# Fitting a minibinder to a ferritin-like helical surface

This site on a ferritin-like domain-containing protein from Alphaproteobacteria poses a mixed chemical problem. Its helices expose aromatic and aliphatic side chains among charged and polar ones, so a binder must cover greasy surface while accommodating groups that prefer water.

Target sequence: MDGDASTGDTVHEIYHVGLRNQHALEMSAIELCERQIERIENYPEMKLRLQQHLVESREQAKRLEAILARHDSSTSSLKNTVTAVMGNMAALLHVPASDEILKNTFANYAFEHFEIAAYTSLISMAEKIGDTASIAPLQQSLAEEKSMGEFIQSQIVPTTARFMELTRAGATAGI

Starting minibinder, 81 residues: SEPAESLIEGIAALAALMVLDEAGGGDFLKADLTDEDIEERARRAAAKLRKQFPHLSFDDLRDNIVELLREFRAVVDEYRQ

Co-folded model of the target and the binder:
């Protein structure tokens, strides 16, 4: 009979670590959006949507902070895999390149889908442990990430096409 | 499941980015990948990713990587002409 309580405690621990990991992802997303927005010159649809998403990511971070405050946890931990993914994306996006917009488009797509998976898992865990107050704000964040993911997917082809056109014209194509 | 599908798409996009960067020597447009190169690089990337994400389908990872690489190549080929 004690196994159910012990299992519940394990899910609580995974959930709390997941919340902290997601907050770190949102802080990374804010930094990536800010850096891309400052550099984009020739891709106005992408720039405008990134500006909107920057606002969304800041609100997502605030929602996570409010949830974390209710759980009174001081322990912070990132999984090695999450750290590796974040590090690889950050490293590629730190270096100006002639094809920067293409690299950013793929990296943004990867990042959004990673966030979608993470929020979906957090909602499932919140339901399982009875953290009902967190479900609505997490669902709002998930919906925003899905919308951004759909936008980026829709932009892969037109962004690549514009890059090729600008390159052929001898213009600055990567921003 | 929906979380697994989204994770596969995100990780496959990261893998495709890394394949293009490696094959092009840091320049995506220089990544001149044949169909055979795409299949082999996607297979190796999916196998490596399965070590870190052992519960994800190898076939789904590989197929998503292939799809992204082929889509990118097709657009580049169309606009190079």
């Amino acid at each position: 009979m004690d196994g159910d309580a012990s299992t519940g405690d394990t899910v609580h621990e995974i959930y709390h670590v997941g919340l902290r990991n997601q907050h770190a992802l949102e802080m990374s997303a804010i930094e990536l959006c800010e850096r891309q927005i400052e550099r984009i010159e020739n891709y106005p649809e992408m720039k405008l949507r990134l500006q909107q998403h920057l606002v969304e990511s800041r609100e997502q971070a605030k929602r996570l902070e409010a949830i974390l405050a209710r759980h009174d946890s001081s322990t912070s931990s990132l999984k090695n895999t999450v750290t590796a993914v974040m590090g690889n994306m950050a490293a590629l996006l730190h270096v100006p390149a002639s094809d920067e917009i293409l690299k950013n488009t793929f990296a943004n797509y990867a990042f959004e889908h990673f966030e979608i998976a993470a929020y979906t898992s957090l909602i499932s865990m919140a339901e399982k442990i009875g953290d009902t107050a967190s479900i609505a704000p997490l669902q709002q964040s998930l919906a925003e990430e899905k919308s951004m993911g759909e936008f980026i997917q829709s932009q892969i082809v037109p962004t690549t096409a514009r890059f090729m056109e600008l390159t052929r014209a001898g213009a600055t194509a990567g921003i | 499941s929906e979380p697994a599908e989204s994770l596969i798409e995100g990780i496959a996009a990261l893998a495709a980015l890394m394949v293009l960067d490696e094959a092009g020597g840091g320049d995506f447009l220089k990544a001149d990948l044949t169909d055979e190169d795409i299949e082999e690089r996607a297979r190796r990337a999916a196998a490596k990713l399965r070590k870190q994400f052992p519960h994800l389908s190898f076939d789904d990872l590989r197929d998503n990587i292939v799809e992204l690489l082929r889509e990118f190549r097709a657009v580049v080929d169309e606009y190079r002409q």

All complexes here are computer models, and all binding outcomes are predicted from them rather than measured. Each candidate mutates the running best binder, initially the starting design.

## The first helix and its partner, helix 3

Problem: What does Gly10 to His do in the binder's first helix?

Solution: The candidate ranks lower and is dropped. Gly10 only grazes target Ala110 and His113, while the histidine variant cannot be placed reliably. There is probably too little room for a ring.

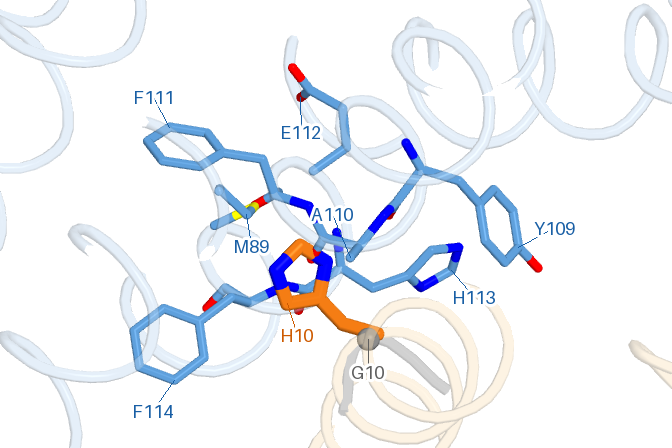
Gly10 to His, overlaid on the earlier pose near target Ala110 and His113, with the old residue gray, the new orange and the target's blue. Here and below, any dashes link polar atoms that lie close in one sampled model; only those that persist from model to model count as bonds in the text.

Problem: How does the neighbouring charge reversal, Glu9 to Lys, fare?

Solution: The modelled interaction gets much stronger, and this becomes the running best. Lysine keeps glutamate's packing against target His113 but loses its hydrogen bond. Elsewhere, binder Ile11, Leu14 and Phe53 gain contacts with target Phe114, Met89 and Val85, respectively, suggesting that the binder settles better overall.

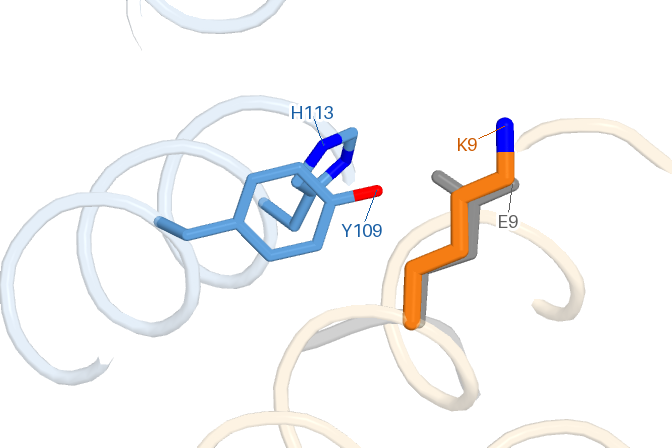
Glu9 to Lys beside target Tyr109 and His113.

Problem: What follows from Lys9 to Gln, with Glu71 to Thr in helix 3?

Solution: This is a far poorer predicted binder, so Lys9 and Glu71 stay. Gln9 restores the hydrogen bond to target His113, and Thr71 brushes target Val157 where glutamate has no steady partner. Binder Phe53 loses target Val85. Neither mutation can be blamed alone.

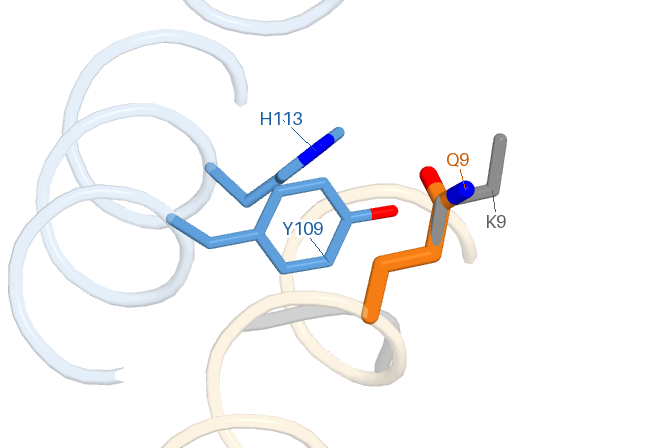
Lys9 to Gln beside target Tyr109 and His113.

Problem: What about Ser6 to Glu together with Val76 to Ile?

Solution: The pair ranks lower and is discarded. Glu6 keeps serine's contacts with target Ile116 and Ala117 and adds a hydrogen bond to His113. In helix 3, Ile76 reaches target Thr160 as well as Met164. These added contacts do not explain the decline.

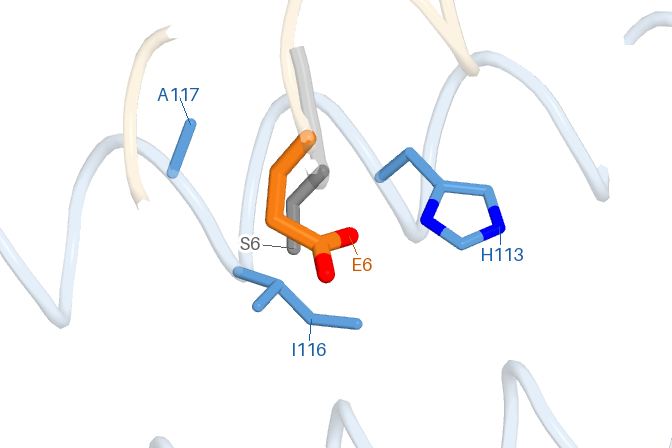
Ser6 to Glu near target His113, Ile116 and Ala117.

Problem: How do Pro3 to Val and Phe72 to His fare together?

Solution: The candidate is expected to be a stronger binder, and both mutations carry forward. Val3 extends proline's contact with target Thr120 to Ser121, and binder Leu7 gains target Ala117. In helix 3, His72 gives up phenylalanine's packing on target Leu102, Phe106 and Thr160, merely skimming the last. The first helix's gains may outweigh that loss.

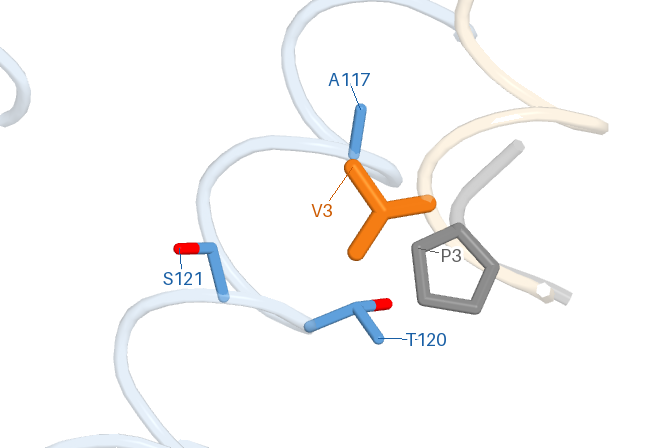
Pro3 to Val near target Ala117, Thr120 and Ser121.

## Around target Lys103 and Phe106

Problem: What does Phe28 to Ile do in the binder's loop?

Solution: The ranking is essentially unchanged, and Phe28 stays. Isoleucine keeps the backbone hydrogen bond to target Asp99 and the packing against Leu102 and Lys103, but misses Phe106. Binder Leu29 gains target Leu102 while some contacts elsewhere lapse. An aromatic ring seems dispensable here.

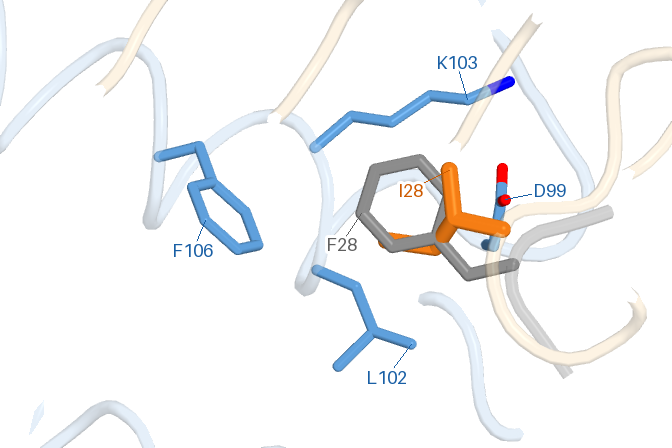
Phe28 to Ile among target Asp99, Leu102, Lys103 and Phe106.

Problem: What is the effect of Ala16 to Gly in the first helix?

Solution: The modelled interaction gets weaker, so alanine remains. Its methyl group rests on target Phe106, which glycine hardly reaches. Glycine's flexibility may also destabilize the helix.

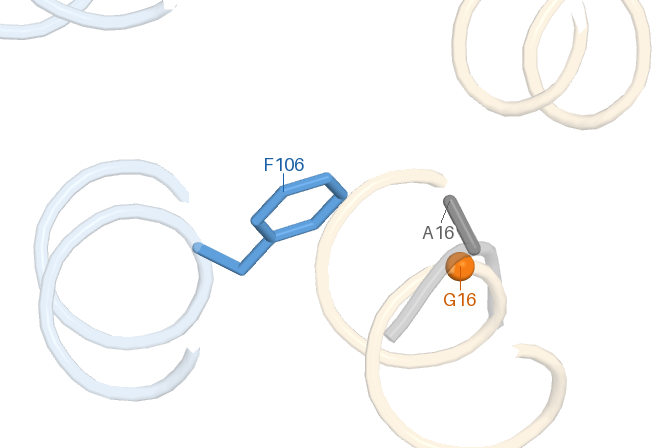
Ala16 to Gly beside target Phe106.

Problem: How does the loop respond to Gly26 to Asn?

Solution: The candidate ranks far lower and is set aside. Gly26 hydrogen-bonds through its backbone to target Lys103, whereas asparagine makes only glancing contact with target Ser98, Asp99 and Lys103. The bond may require a backbone shape that glycine adopts most easily.

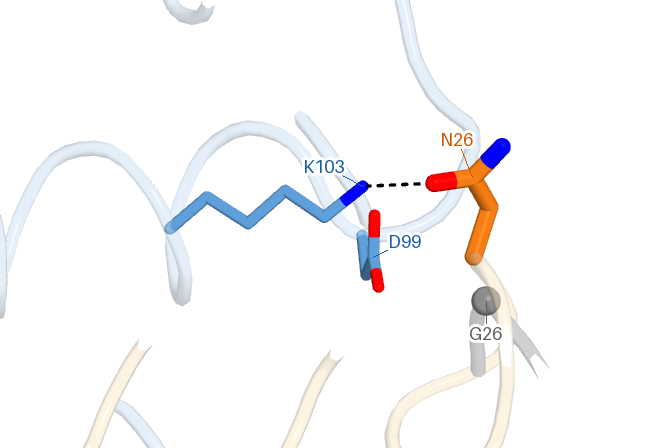
Gly26 to Asn near target Asp99 and Lys103.

Problem: What happens with Lys9 to Ile plus Phe28 to His?

Solution: A much weaker binder is expected, and neither is kept. Ile9 adds target Tyr109 to its His113 contact. His28 retains the loop's bond to target Asp99 but loses Phe106. Among other losses, binder Gly26 no longer bonds to target Lys103. A polar ring may unsettle the loop, though either mutation could be responsible.

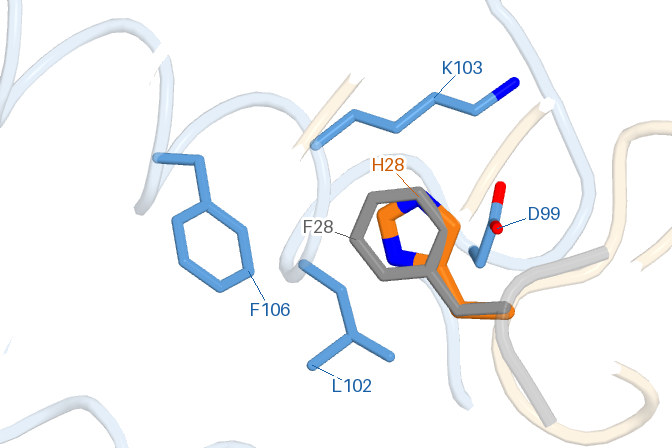
Phe28 to His among target Asp99, Leu102, Lys103 and Phe106.

Problem: Where does Ser6 to Leu with Phe28 to Trp rank?

Solution: It ranks far lower, leaving the running best intact. Both residues keep their predecessors' partners, and Trp28 also presses against target Asp99. Binder Leu29 gains target Thr167, but binder Glu2 loses target Thr120 and its salt bridge to Lys146. Extra bulk at either position may shift the binder.

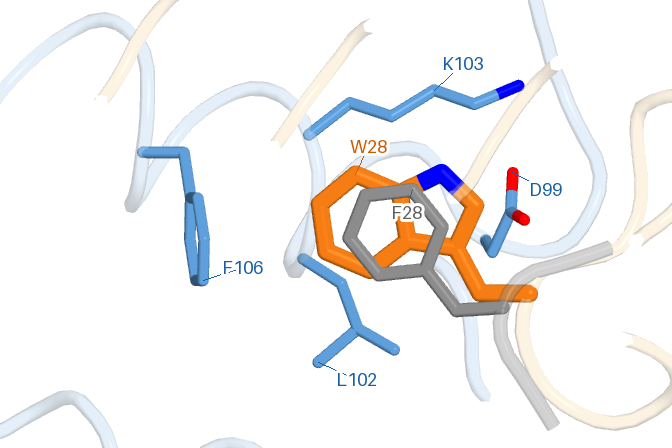
Phe28 to Trp among target Asp99, Leu102, Lys103 and Phe106.

Problem: What does a hydrophobic mutation, Gly26 to Leu, bring?

Solution: The modelled interaction gets much weaker, and glycine stays. Leu26 only skims target Asp99 and Lys103, and the backbone hydrogen bonds from binder positions 26 and 28 both disappear. Binder Leu17 also loses target Phe106. Polar and greasy replacements suffer alike, pointing to backbone geometry.

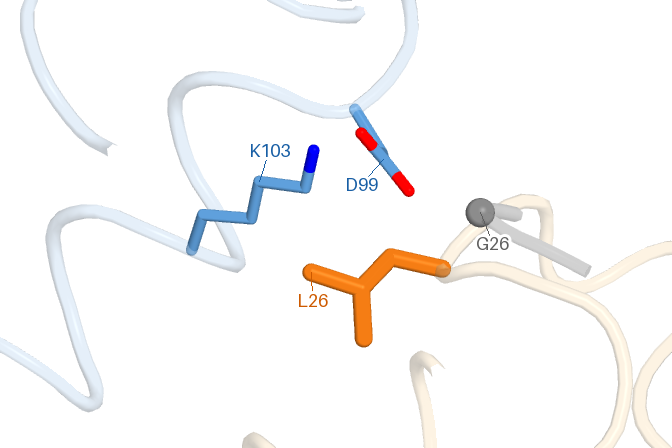
Gly26 to Leu near target Asp99 and Lys103, with the old binder overlaid on the new pose.

## The loop and the flanking helices

Problem: What results from Ile11 to Leu with Leu29 to Ser?

Solution: This is a better predicted binder and becomes the running best. Position 11 still meets target Phe114, and position 29 still meets target Phe163 and Met164. Binder Tyr79 gains a hydrogen bond to target Glu165, while binder Asp21 packs against target Lys103 but nears the like-charged Asp99. The benefit may be indirect and cannot be assigned to either mutation.

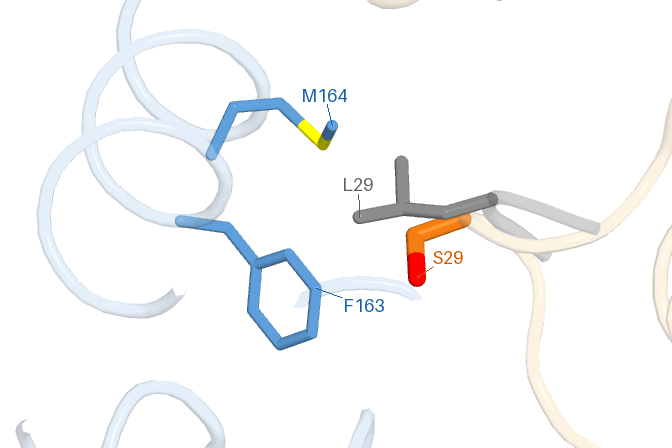
Leu29 to Ser beside target Phe163 and Met164.

Problem: How does helix 3 take Leu68 to Asp and His72 to Tyr?

Solution: The candidate ranks lower and is dropped. Tyr72 sits against target Phe106 and Thr160, where histidine only brushes Leu102 and Thr160. Asp68 loses leucine's light contact with target Phe106 and Ile156, and binder Tyr79 loses its packing on target Arg168. A charge near greasy surface may cost more than the ring returns.

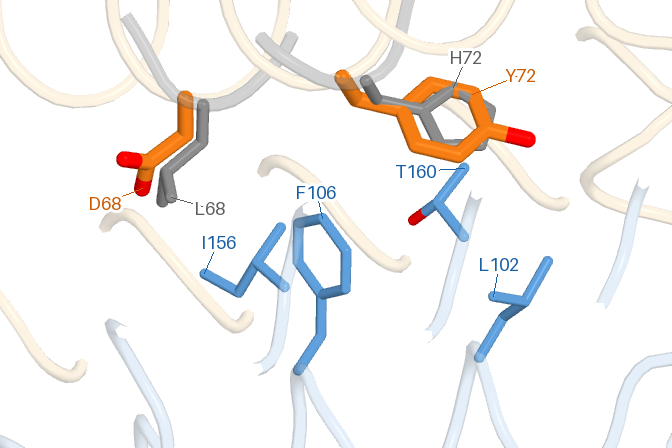
Leu68 to Asp and His72 to Tyr near target Leu102, Phe106, Ile156 and Thr160.

Problem: What does removing a loop charge, Asp27 to Asn, do?

Solution: Predicted binding holds about level, so Asp27 remains. Asparagine removes a like-charge pairing with target Asp99 and hydrogen-bonds to Ser98. Water may blunt both effects.

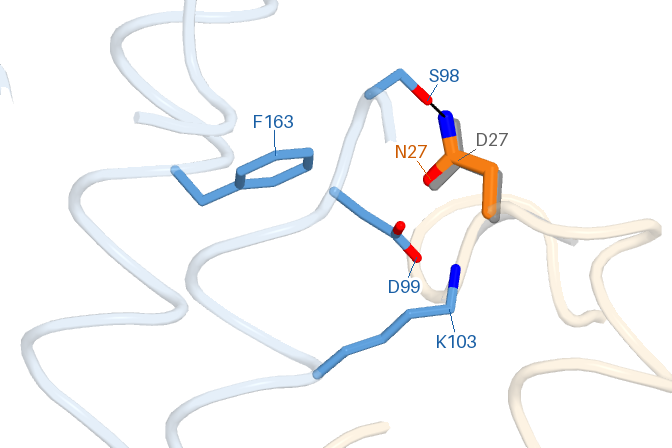
Asp27 to Asn near target Ser98 and Asp99.

Problem: How do Val3 to Glu and Ala13 to Leu fare?

Solution: The result is a far poorer predicted binder and is discarded. In the running best, Val3 lies against target Thr120 and Ser121, and Ala13 against target Tyr109 and Ala110. The variant has no dependable placement, so crowding by leucine or an ill-suited charge remains conjecture.

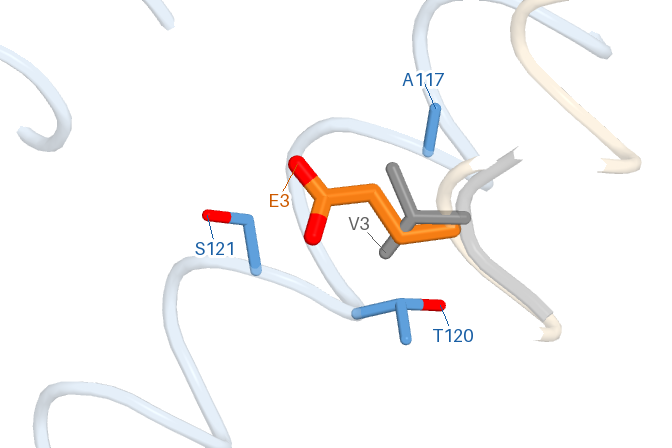
Val3 to Glu near target Ala117, Thr120 and Ser121.

## Around target Thr160 and Met164

Problem: What comes of Ser29 to Asp with Val75 to Leu?

Solution: The modelled interaction gets weaker, and neither carries forward. Asp29 keeps target Met164 but loses Phe163, while Leu75 keeps target Val157 and Thr160 but loses Ala161. Binder Glu71 also parts from target Val157. Thinner packing plausibly accounts for the decline.

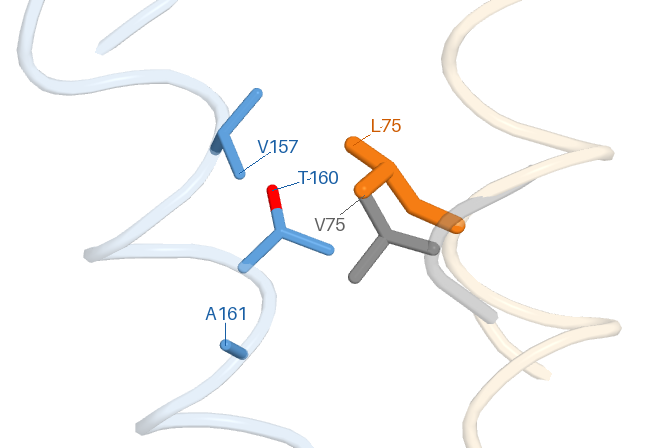
Val75 to Leu near target Val157, Thr160 and Ala161.

Problem: Where does Val75 to Ala with Val76 to Ile land?

Solution: It ranks about the same, and both valines stay. Ala75 loses target Ala161, while Ile76 adds target Thr160 to Met164. The changes may offset each other, or each may matter little.

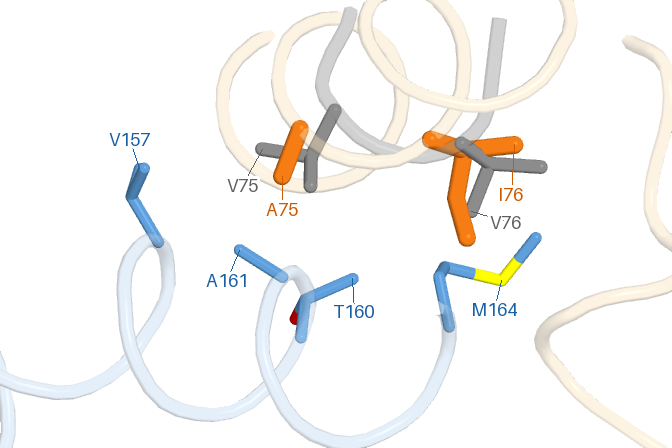
Val75 to Ala and Val76 to Ile near target Val157, Thr160, Ala161 and Met164.

## The whole interface

The overall best ranks far higher than the start. It carries Pro3 to Val, Glu9 to Lys, Ile11 to Leu, Leu29 to Ser and Phe72 to His.

Final sequence: SEVAESLIKGLAALAALMVLDEAGGGDFSKADLTDEDIEERARRAAAKLRKQFPHLSFDDLRDNIVELLREHRAVVDEYRQ

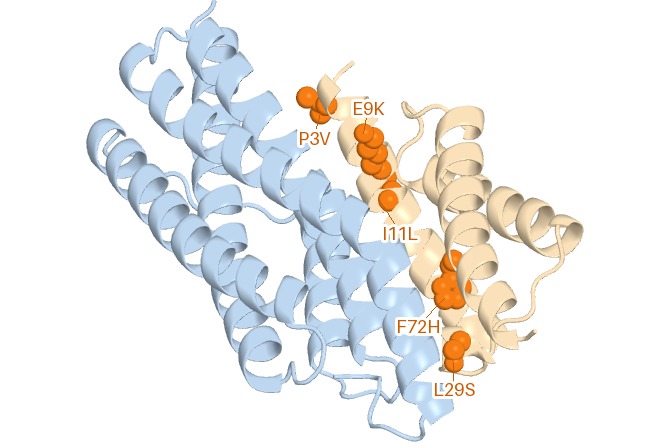
The final complex, with the target pale blue, the binder pale orange and the mutated side chains as orange spheres.

The predictions favor a first helix that lays small and aliphatic side chains along the target: Val3, Leu11, Ala13, Ala16, Leu17 and Leu20. Binder Glu2 and Asp21 flank this strip with salt bridges to target Lys146 and Lys103. Lysine rather than glutamate at position 9 gives the clearest single gain.

In the binder's loop, they favor Gly26 and a hydrophobic Phe or Ile at position 28, with backbone hydrogen bonds to target Lys103 and Asp99. Binder Val75, Val76 and Tyr79 cover the target helix around Met164, while binder Phe53 covers the patch around target Val85.

They disfavor replacing Gly26, putting histidine at position 10 or removing the methyl of Ala16. Larger residues at 6 and 13, His or Trp at 28 and Asp at 68 are suspect, though tested only in pairs. An added hydrogen bond does not by itself promise stronger predicted binding.